# Varying a nanobody against Clostridium HypA

The target was the hydrogenase maturation nickel metallochaperone HypA from Clostridium. Every structure and outcome here came from computer prediction, with nothing measured in a laboratory.

Target sequence: MHDTILLNKISDSLEALCKAHNIKRIKRLSIIVDKNSHVDSENLYDHLRSFNSNLAGEWTEIVVEKEQLDSQVAILHSIEGDKENIEE

Starting nanobody: ELQLVESGGGLVQAGGSLTVSCAASGRTFSDYGMGWSRQAPGKERELVAGITNDGTTFYADTVKGRFTISRDNAKNTLYLQMNSLKPEDTAMYYCAAFRDIGHIYAPLYWGQGTQVTVSG

Modelled complex:
Amino acid sequence: MHDTILLNKISDSLEALCKAHNIKRIKRLSIIVDKNSHVDSENLYDHLRSFNSNLAGEWTEIVVEKEQLDSQVAILHSIEGDKENIEE
Amino acid sequence: ELQLVESGGGLVQAGGSLTVSCAASGRTFSDYGMGWSRQAPGKERELVAGITNDGTTFYADTVKGRFTISRDNAKNTLYLQMNSLKPEDTAMYYCAAFRDIGHIYAPLYWGQGTQVTVSG
Repeated sequence: MHDTILLNKISDSLEALCKAHNIKRIKRLSIIVDKNSHVDSENLYDHLRSFNSNLAGEWTEIVVEKEQLDSQVAILHSIEGDKENIEE
Repeated sequence: ELQLVESGGGLVQAGGSLTVSCAASGRTFSDYGMGWSRQAPGKERELVAGITNDGTTFYADTVKGRFTISRDNAKNTLYLQMNSLKPEDTAMYYCAAFRDIGHIYAPLYWGQGTQVTVSG
């Protein structure tokens, strides 16, 4: 099963978390998903570049770890980023 | 606000056992997913074990079978029972509370940690 639903939930949660902590650009993201999840660092990166291009770019490192979880559970274990952005 | 205070750390011999605890105060403890992370000197903080607000548990492969996470919602306390301890389990152990946003667990509160040292 494709995990588009989980990817969208991760995307929405990252937007909210980054806004709450004034993170403008994600430098590194560590996330944990179920061992049977189809989410990996590549498809999460592609998803964030498509739907969260304000936060993620070629500077963004994504680490996805697998653990035994419920199938639609994800843990945003750590997020590192710049609090200020040069935007024009 | 939820405040988290870890305790129970100490020095233990390899092969021994130790229980660390996390006391929560402030808001309703049962509304949060809870977890233990650890950080050894020079290493990144790693998630060790977690327990959802409905009681489902998970463990990192490195501790599975040796560690048991549990929660007592009546006492607002999270526990980590650590058995068959190894020197590589030496780390600062942090309690964390996670907000559940549609099954996405985002870290909201962290404790200050309790040191566990396993001597061989």

Residues are numbered sequentially along each chain, not by an antibody scheme.

The nanobody's CDR3 loop lay along a target strand, with His103 and Tyr105 pairing their backbones with target Ala74, and Tyr105 also with target Leu76. Between them, Ile104 reached from that strand to a helix. Framework Leu47 and CDR2 Phe58 added nonpolar packing. Framework Ser37 hydrogen-bonded to target His77, while Glu44 and Asp61 formed salt bridges with target Arg28 and Lys35, respectively.

Each variant was built from and compared with the best design so far, called the reference.

## F58L

Binder Phe58 rested against target Leu69 and Ile75. All told, the F58L variant was predicted to bind about as well as the start, which remained the reference. Leucine still reached target Leu69, but both it and binder Leu47 lost their packing on target Ile75, suggesting that those particular contacts contributed little.

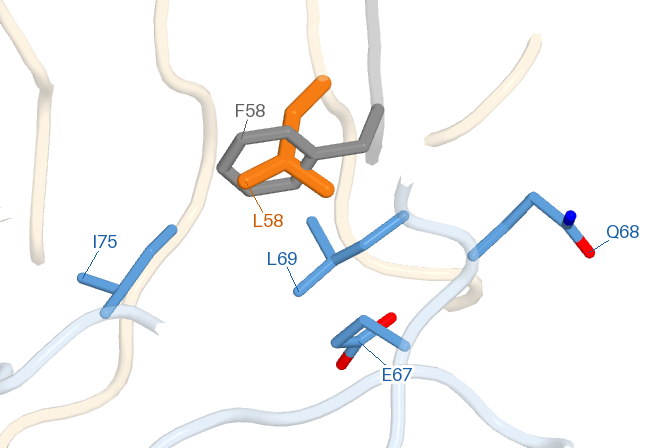
F58L, with the old side chain in gray, the new one in orange, and target Glu67, Gln68, Leu69 and Ile75 in blue. Dashes in these pictures mark polar contacts in a single prediction; only those that persist from model to model count as bonds in the text.

## F98L

Phe98, in CDR3, also leaned on target Ile75. Were F98L adopted, the target would be held more weakly, according to the prediction, so phenylalanine stayed. The variant could not be placed reliably on the target. Leucine may have supported the loop less well than a flat ring, but no contacts could confirm this.

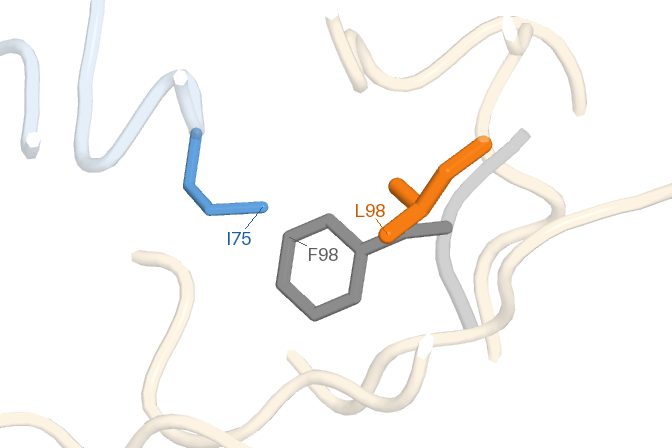
F98L beside target Ile75.

## Y59R

Tyr59, in CDR2, only grazed target Glu67. Following Y59R, the nanobody was expected to bind about as tightly as the reference, and the edit was not kept. Arginine likewise grazed that glutamate without forming a salt bridge, while binder Pro107 shifted its packing from target Leu76 to His77. An opposite charge nearby was apparently not enough.

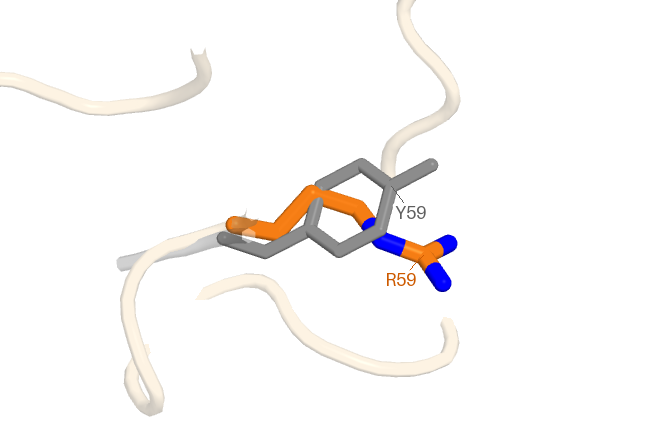
Y59R, with no target residue close enough to be drawn.

## G102N+H103G

In CDR3, the Gly102 backbone hydrogen-bonded to target Lys9, while His103 touched target Val73 and paired with target Ala74. The G102N+H103G variant's modelled grip was tighter than before, and it became the reference.

Asn102 kept the hydrogen bond and added packing against target Lys9. Gly103 gave up the contact with target Val73 but preserved the backbone pairing, which requires no side chain. The added packing or glycine's flexibility could have helped, though this variant did not separate them.

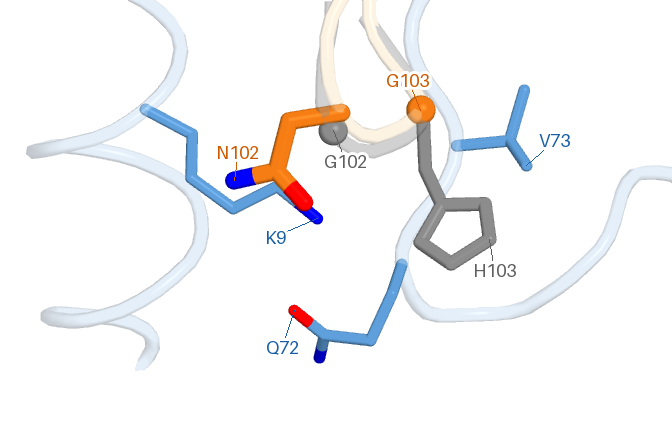
G102N+H103G near target Lys9, Gln72 and Val73.

## R99I+A106G

Also in CDR3, Arg99 had no consistent target contact, and Ala106 sat against target Leu17. Against the reference, R99I+A106G likely won on predicted binding, and both edits were carried forward.

Ile99 only brushed target Leu17, and Gly106 brushed target Leu17 and Leu76. The new packing came from neighbours: binder Ile101 met target Ser13 and Leu17, and binder Ile104 reached target Ile10. Together the edits may have let the loop settle closer to the helix.

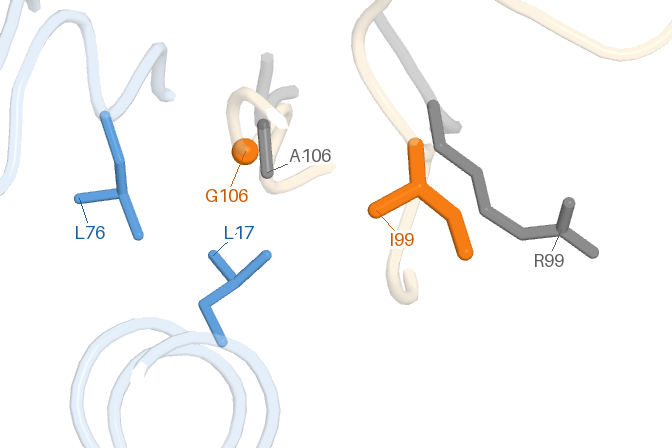
R99I+A106G with target Leu17 and Leu76.

## N102G

Consider N102G, which restored glycine where binder Asn102 both hydrogen-bonded to target Lys9 and lay against it. Relative to the reference, computed affinity was lowered, so asparagine stayed. Glycine scarcely reached that lysine, and binder Ile104 lost its packing on target Ile10. This isolated reversal suggested that asparagine helped seat the loop.

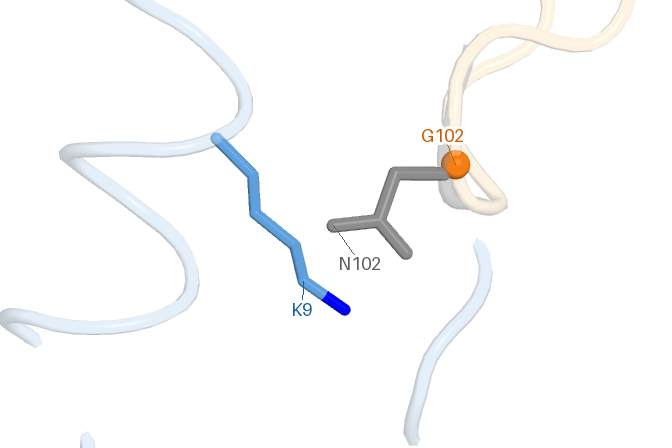
N102G next to target Lys9.

## I104T

Binder Ile104 nestled among target Lys9, Ile10 and Ser13 on the helix side and target Ala74 and Leu76 on the strand. All told, the I104T variant was predicted to bind far more weakly and was discarded. It gave no dependable bound structure. Threonine is branched like isoleucine but smaller and polar, probably a poor match for this largely nonpolar pocket.

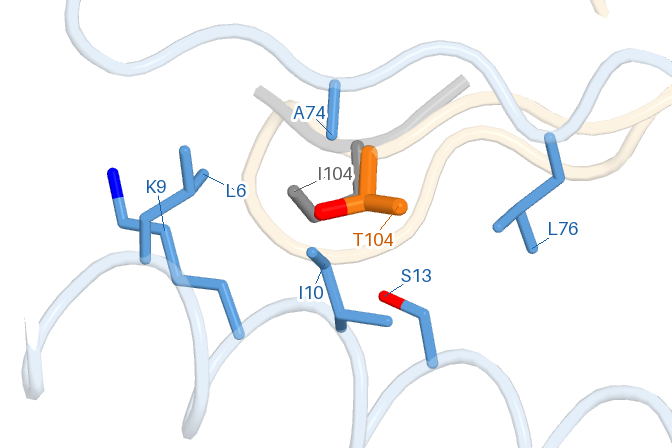
I104T among target Leu6, Lys9, Ile10, Ser13, Ala74 and Leu76.

## F98Y+Y105F

Binder Phe98 and Tyr105 both contacted target Ile75, and Tyr105 also covered target Val73. Were F98Y+Y105F adopted, a weaker hold on the target would be expected, so the reference stood.

Phe105 preserved the packing and backbone bonds, but Tyr98 only skimmed target Ile75 and Leu76. Binder Ser37 lost its hydrogen bond to target His77 as the binder's Arg45 backbone gained one, and binder Ile101 and Asn102 lost packing on the helix. Moving a hydroxyl between rings may have shifted the interface, with neither edit individually to blame.

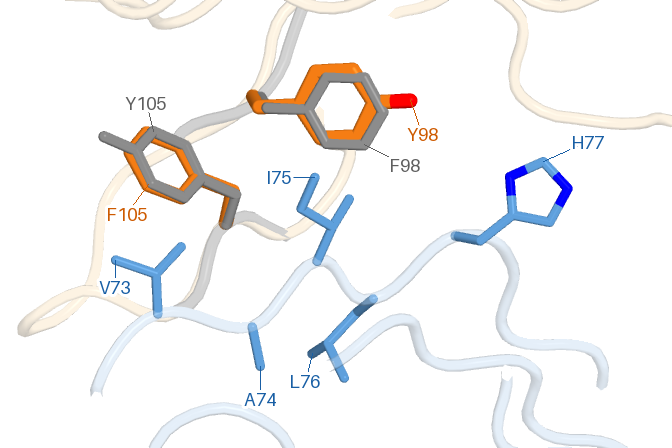
F98Y+Y105F along target Val73 through His77.

## I104F+Y105M

Binder Ile104 filled the pocket between helix and strand, and Tyr105 lay over target Val73 and Ile75. Following I104F+Y105M, the nanobody was predicted to bind far less tightly, and neither edit was kept. Its placement was too uncertain to reveal contacts. Phenylalanine may have crowded the pocket, or flexible methionine may have replaced the ring poorly.

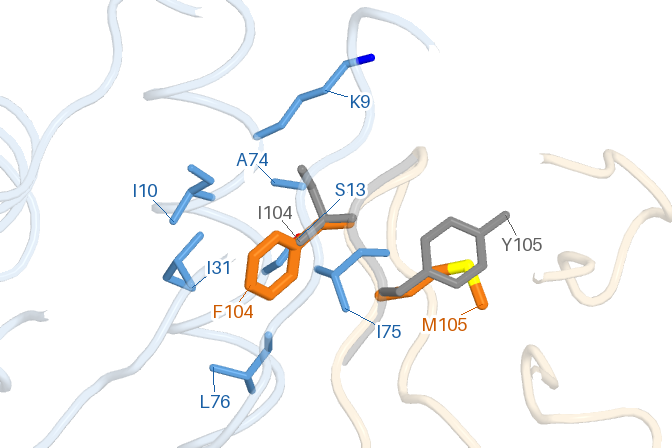
I104F+Y105M with target residues including Lys9, Ile10, Ser13, Ile75 and Leu76.

## F58L on the updated reference

Binder Phe58 still rested on target Leu69 and Ile75 after the CDR3 changes. The F58L variant's computed grip was no appreciably tighter or looser than before, so phenylalanine remained. Again Leu58 kept target Leu69, while it and binder Leu47 let go of target Ile75, reinforcing the inference that these lost contacts were dispensable.

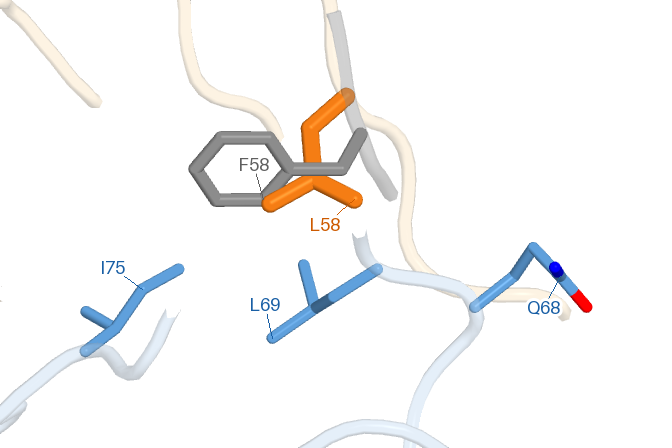
F58L beside target Gln68, Leu69 and Ile75.

## G103M+I104F

Binder Gly103 paired with the backbone of target Ala74, next to Ile104 in its pocket. Against the reference, G103M+I104F likely lost on predicted binding, by a wide margin, and was dropped. No trustworthy complex emerged. Both variants containing Phe104 had now fared badly, hinting that the ring did not fit, although neither tested it alone.

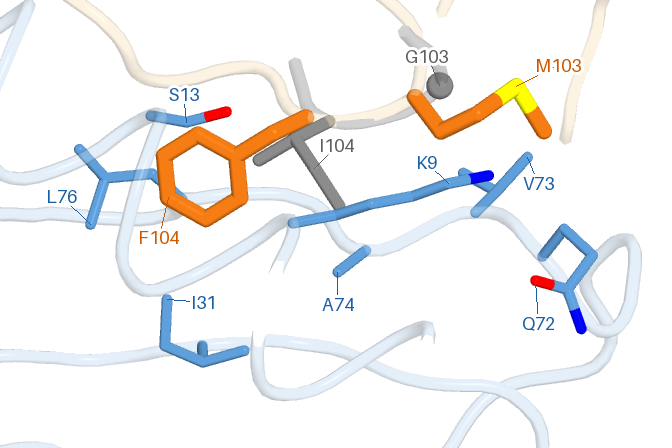
G103M+I104F with target residues including Lys9, Ser13, Val73, Ala74 and Leu76.

## F58Y+I104V

Consider F58Y+I104V, which altered the binder's ring on target Leu69 and Ile75 and shortened its pocket residue by one carbon. Relative to the reference, modelled affinity was lowered, and the pair was set aside.

Val104 touched the same target residues as isoleucine, perhaps less snugly. Tyr58 kept target Leu69 but lost target Ile75, and binder Ser37 and Leu47 lost their contacts with target His77. Either edit could have been responsible.

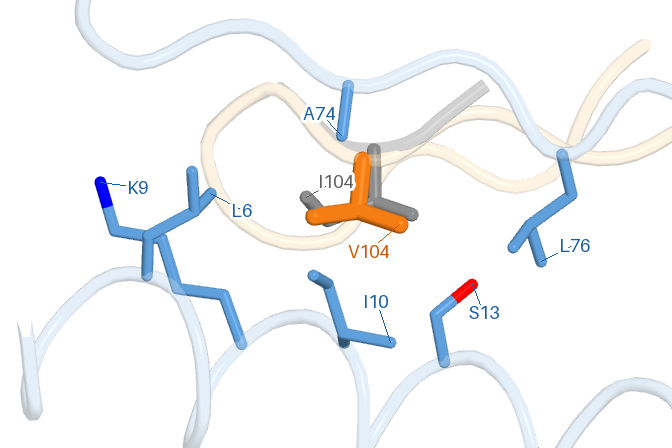
I104V among target Leu6, Lys9, Ile10, Ser13, Ala74 and Leu76.

## I99Y+Y105L

Binder Ile99 lightly touched target Leu17, whereas Tyr105 paired with the strand and covered target Val73 and Ile75. All told, the I99Y+Y105L variant was computed to bind far more weakly and was not retained. Its binding position was unresolved. As with Y105M, losing the aromatic ring was a plausible cause, but the accompanying edit could also have interfered.

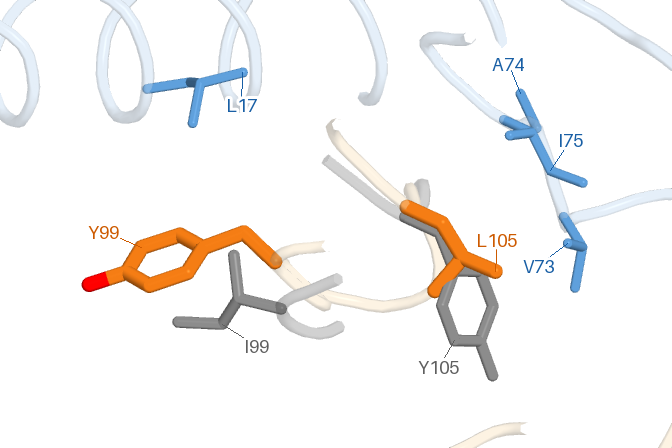
I99Y+Y105L near target Leu17, Val73, Ala74 and Ile75.

## P107V

Pro107, late in CDR3, pressed on target Leu76 and made a backbone hydrogen bond to target His21. With P107V adopted, the target was predicted to be held more tightly, and this variant became the reference.

Val107 paired its backbone with target Leu76 and lay against target His77. Proline has no backbone NH to donate, so replacing it probably helped by extending the strand pairing. The gain came even though this model lacked the bond to target His21, along with the packing of binder Leu47 on target His77 and binder Phe98 on target Ile75.

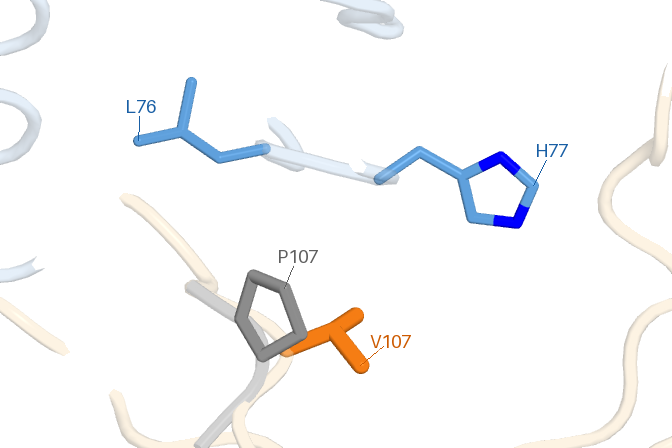
P107V beside target Leu76 and His77.

## N102W

Binder Asn102 still engaged target Lys9 through packing and a backbone hydrogen bond. Following N102W, the nanobody was expected to bind less tightly, so asparagine stayed. Tryptophan kept the bond but not the packing, although binder Leu47 and Phe98 recovered their lost contacts. With glycine also disfavoured, a modest side chain seemed to suit this spot.

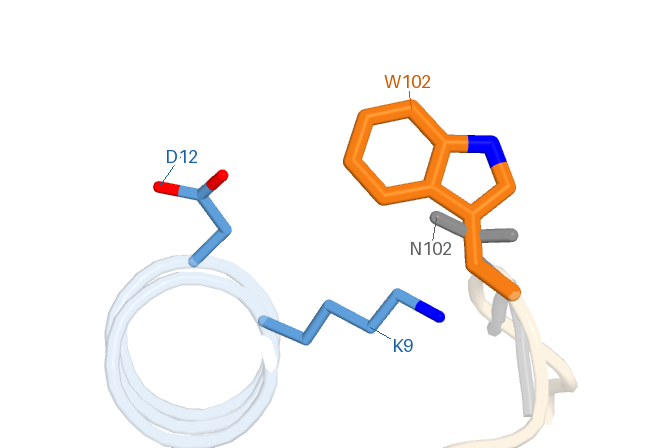
N102W near target Lys9 and Asp12.

## I101S+I104L

Binder Ile101 leaned on target Leu17, and Ile104 occupied the pocket. The I101S+I104L variant's predicted grip was far looser than before, and both edits were dropped. No reliable arrangement was found. Leucine matches isoleucine in size but branches differently, so the pocket may be sensitive to shape, though a cost from Ser101 could not be excluded.

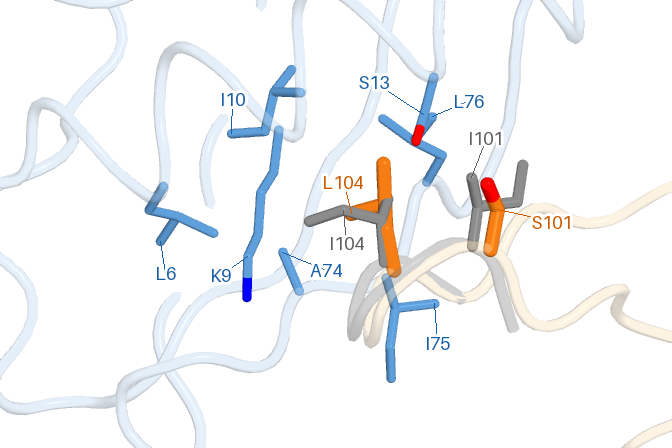
I101S+I104L with target residues including Lys9, Ile10, Ser13, Ala74 and Leu76.

## I101N

This edit changed only binder Ile101, which lay against target Leu17. Against the reference, I101N likely won on computed binding and was carried forward. Asparagine exchanged that nonpolar contact for a hydrogen bond to target Ser13, while binder Leu47 regained target His77 and binder Phe98 regained target Ile75. A polar partner for the serine apparently suited this part of the helix better.

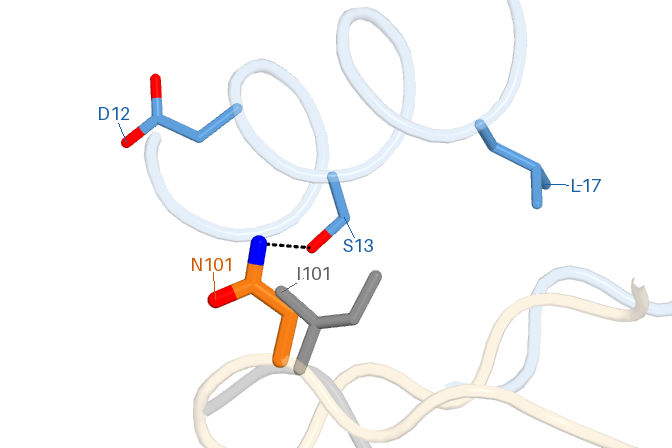
I101N beside target Asp12, Ser13 and Leu17.

## V107K

Consider V107K. In the reference, binder Val107 rested on target His77 and made backbone hydrogen bonds to target His21 and Leu76. Predicted affinity was sharply lowered, so valine stayed.

Lysine kept both bonds but replaced the packing with a hydrogen bond to the backbone of target His77. Confining a long, charged side chain there may have been costly, but the contacts alone did not explain so large a drop.

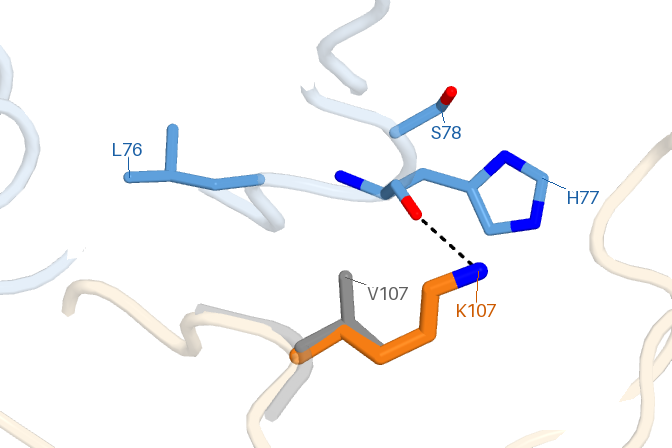
V107K next to target Leu76, His77 and Ser78.

## R99I+I101N+G102N+H103G+A106G+P107V

The best design overall carried these edits, all in CDR3, and was predicted to bind far better than the start, with a confidently modelled interface.

Final nanobody: ELQLVESGGGLVQAGGSLTVSCAASGRTFSDYGMGWSRQAPGKERELVAGITNDGTTFYADTVKGRFTISRDNAKNTLYLQMNSLKPEDTAMYYCAAFIDNNGIYGVLYWGQGTQVTVSG

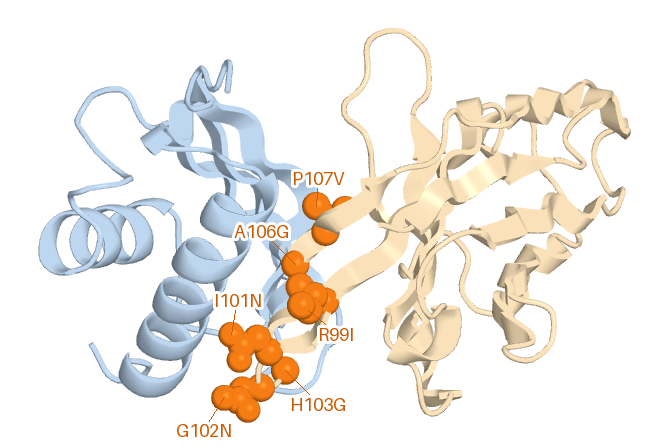
The whole final complex, with the target in pale blue, the binder in pale orange and the side chains that differ from the start as orange spheres.

## What HypA wants from a binder

The predictions favoured a CDR3 whose backbone paired with target Ala74 and Leu76 through binder positions 103, 105 and 107. Along that stretch they preferred isoleucine at 104 in the pocket, tyrosine at 105 over target Val73 and Ile75, and valine at 107, which offered a backbone NH and compact packing on target His77. Toward the helix, they favoured asparagines at binder positions 101 and 102, facing target Ser13 and Lys9. Binder Ile99, Gly103 and Gly106 belonged to favourable pairs but were never tested alone.

The binder's Phe98 was best left in place, while leucine at 58 and arginine at 59 made little predicted difference. Framework Ser37, Glu44, Leu47 and Asp61 retained their contacts in the final design, but their importance went untested.

The predictions argued against threonine at binder position 104, lysine at 107, leucine at 98, and glycine or tryptophan at 102. Every variant that replaced Ile104 or Tyr105 had weaker predicted binding, so although most carried a second edit, these appeared to be the side chains to preserve first.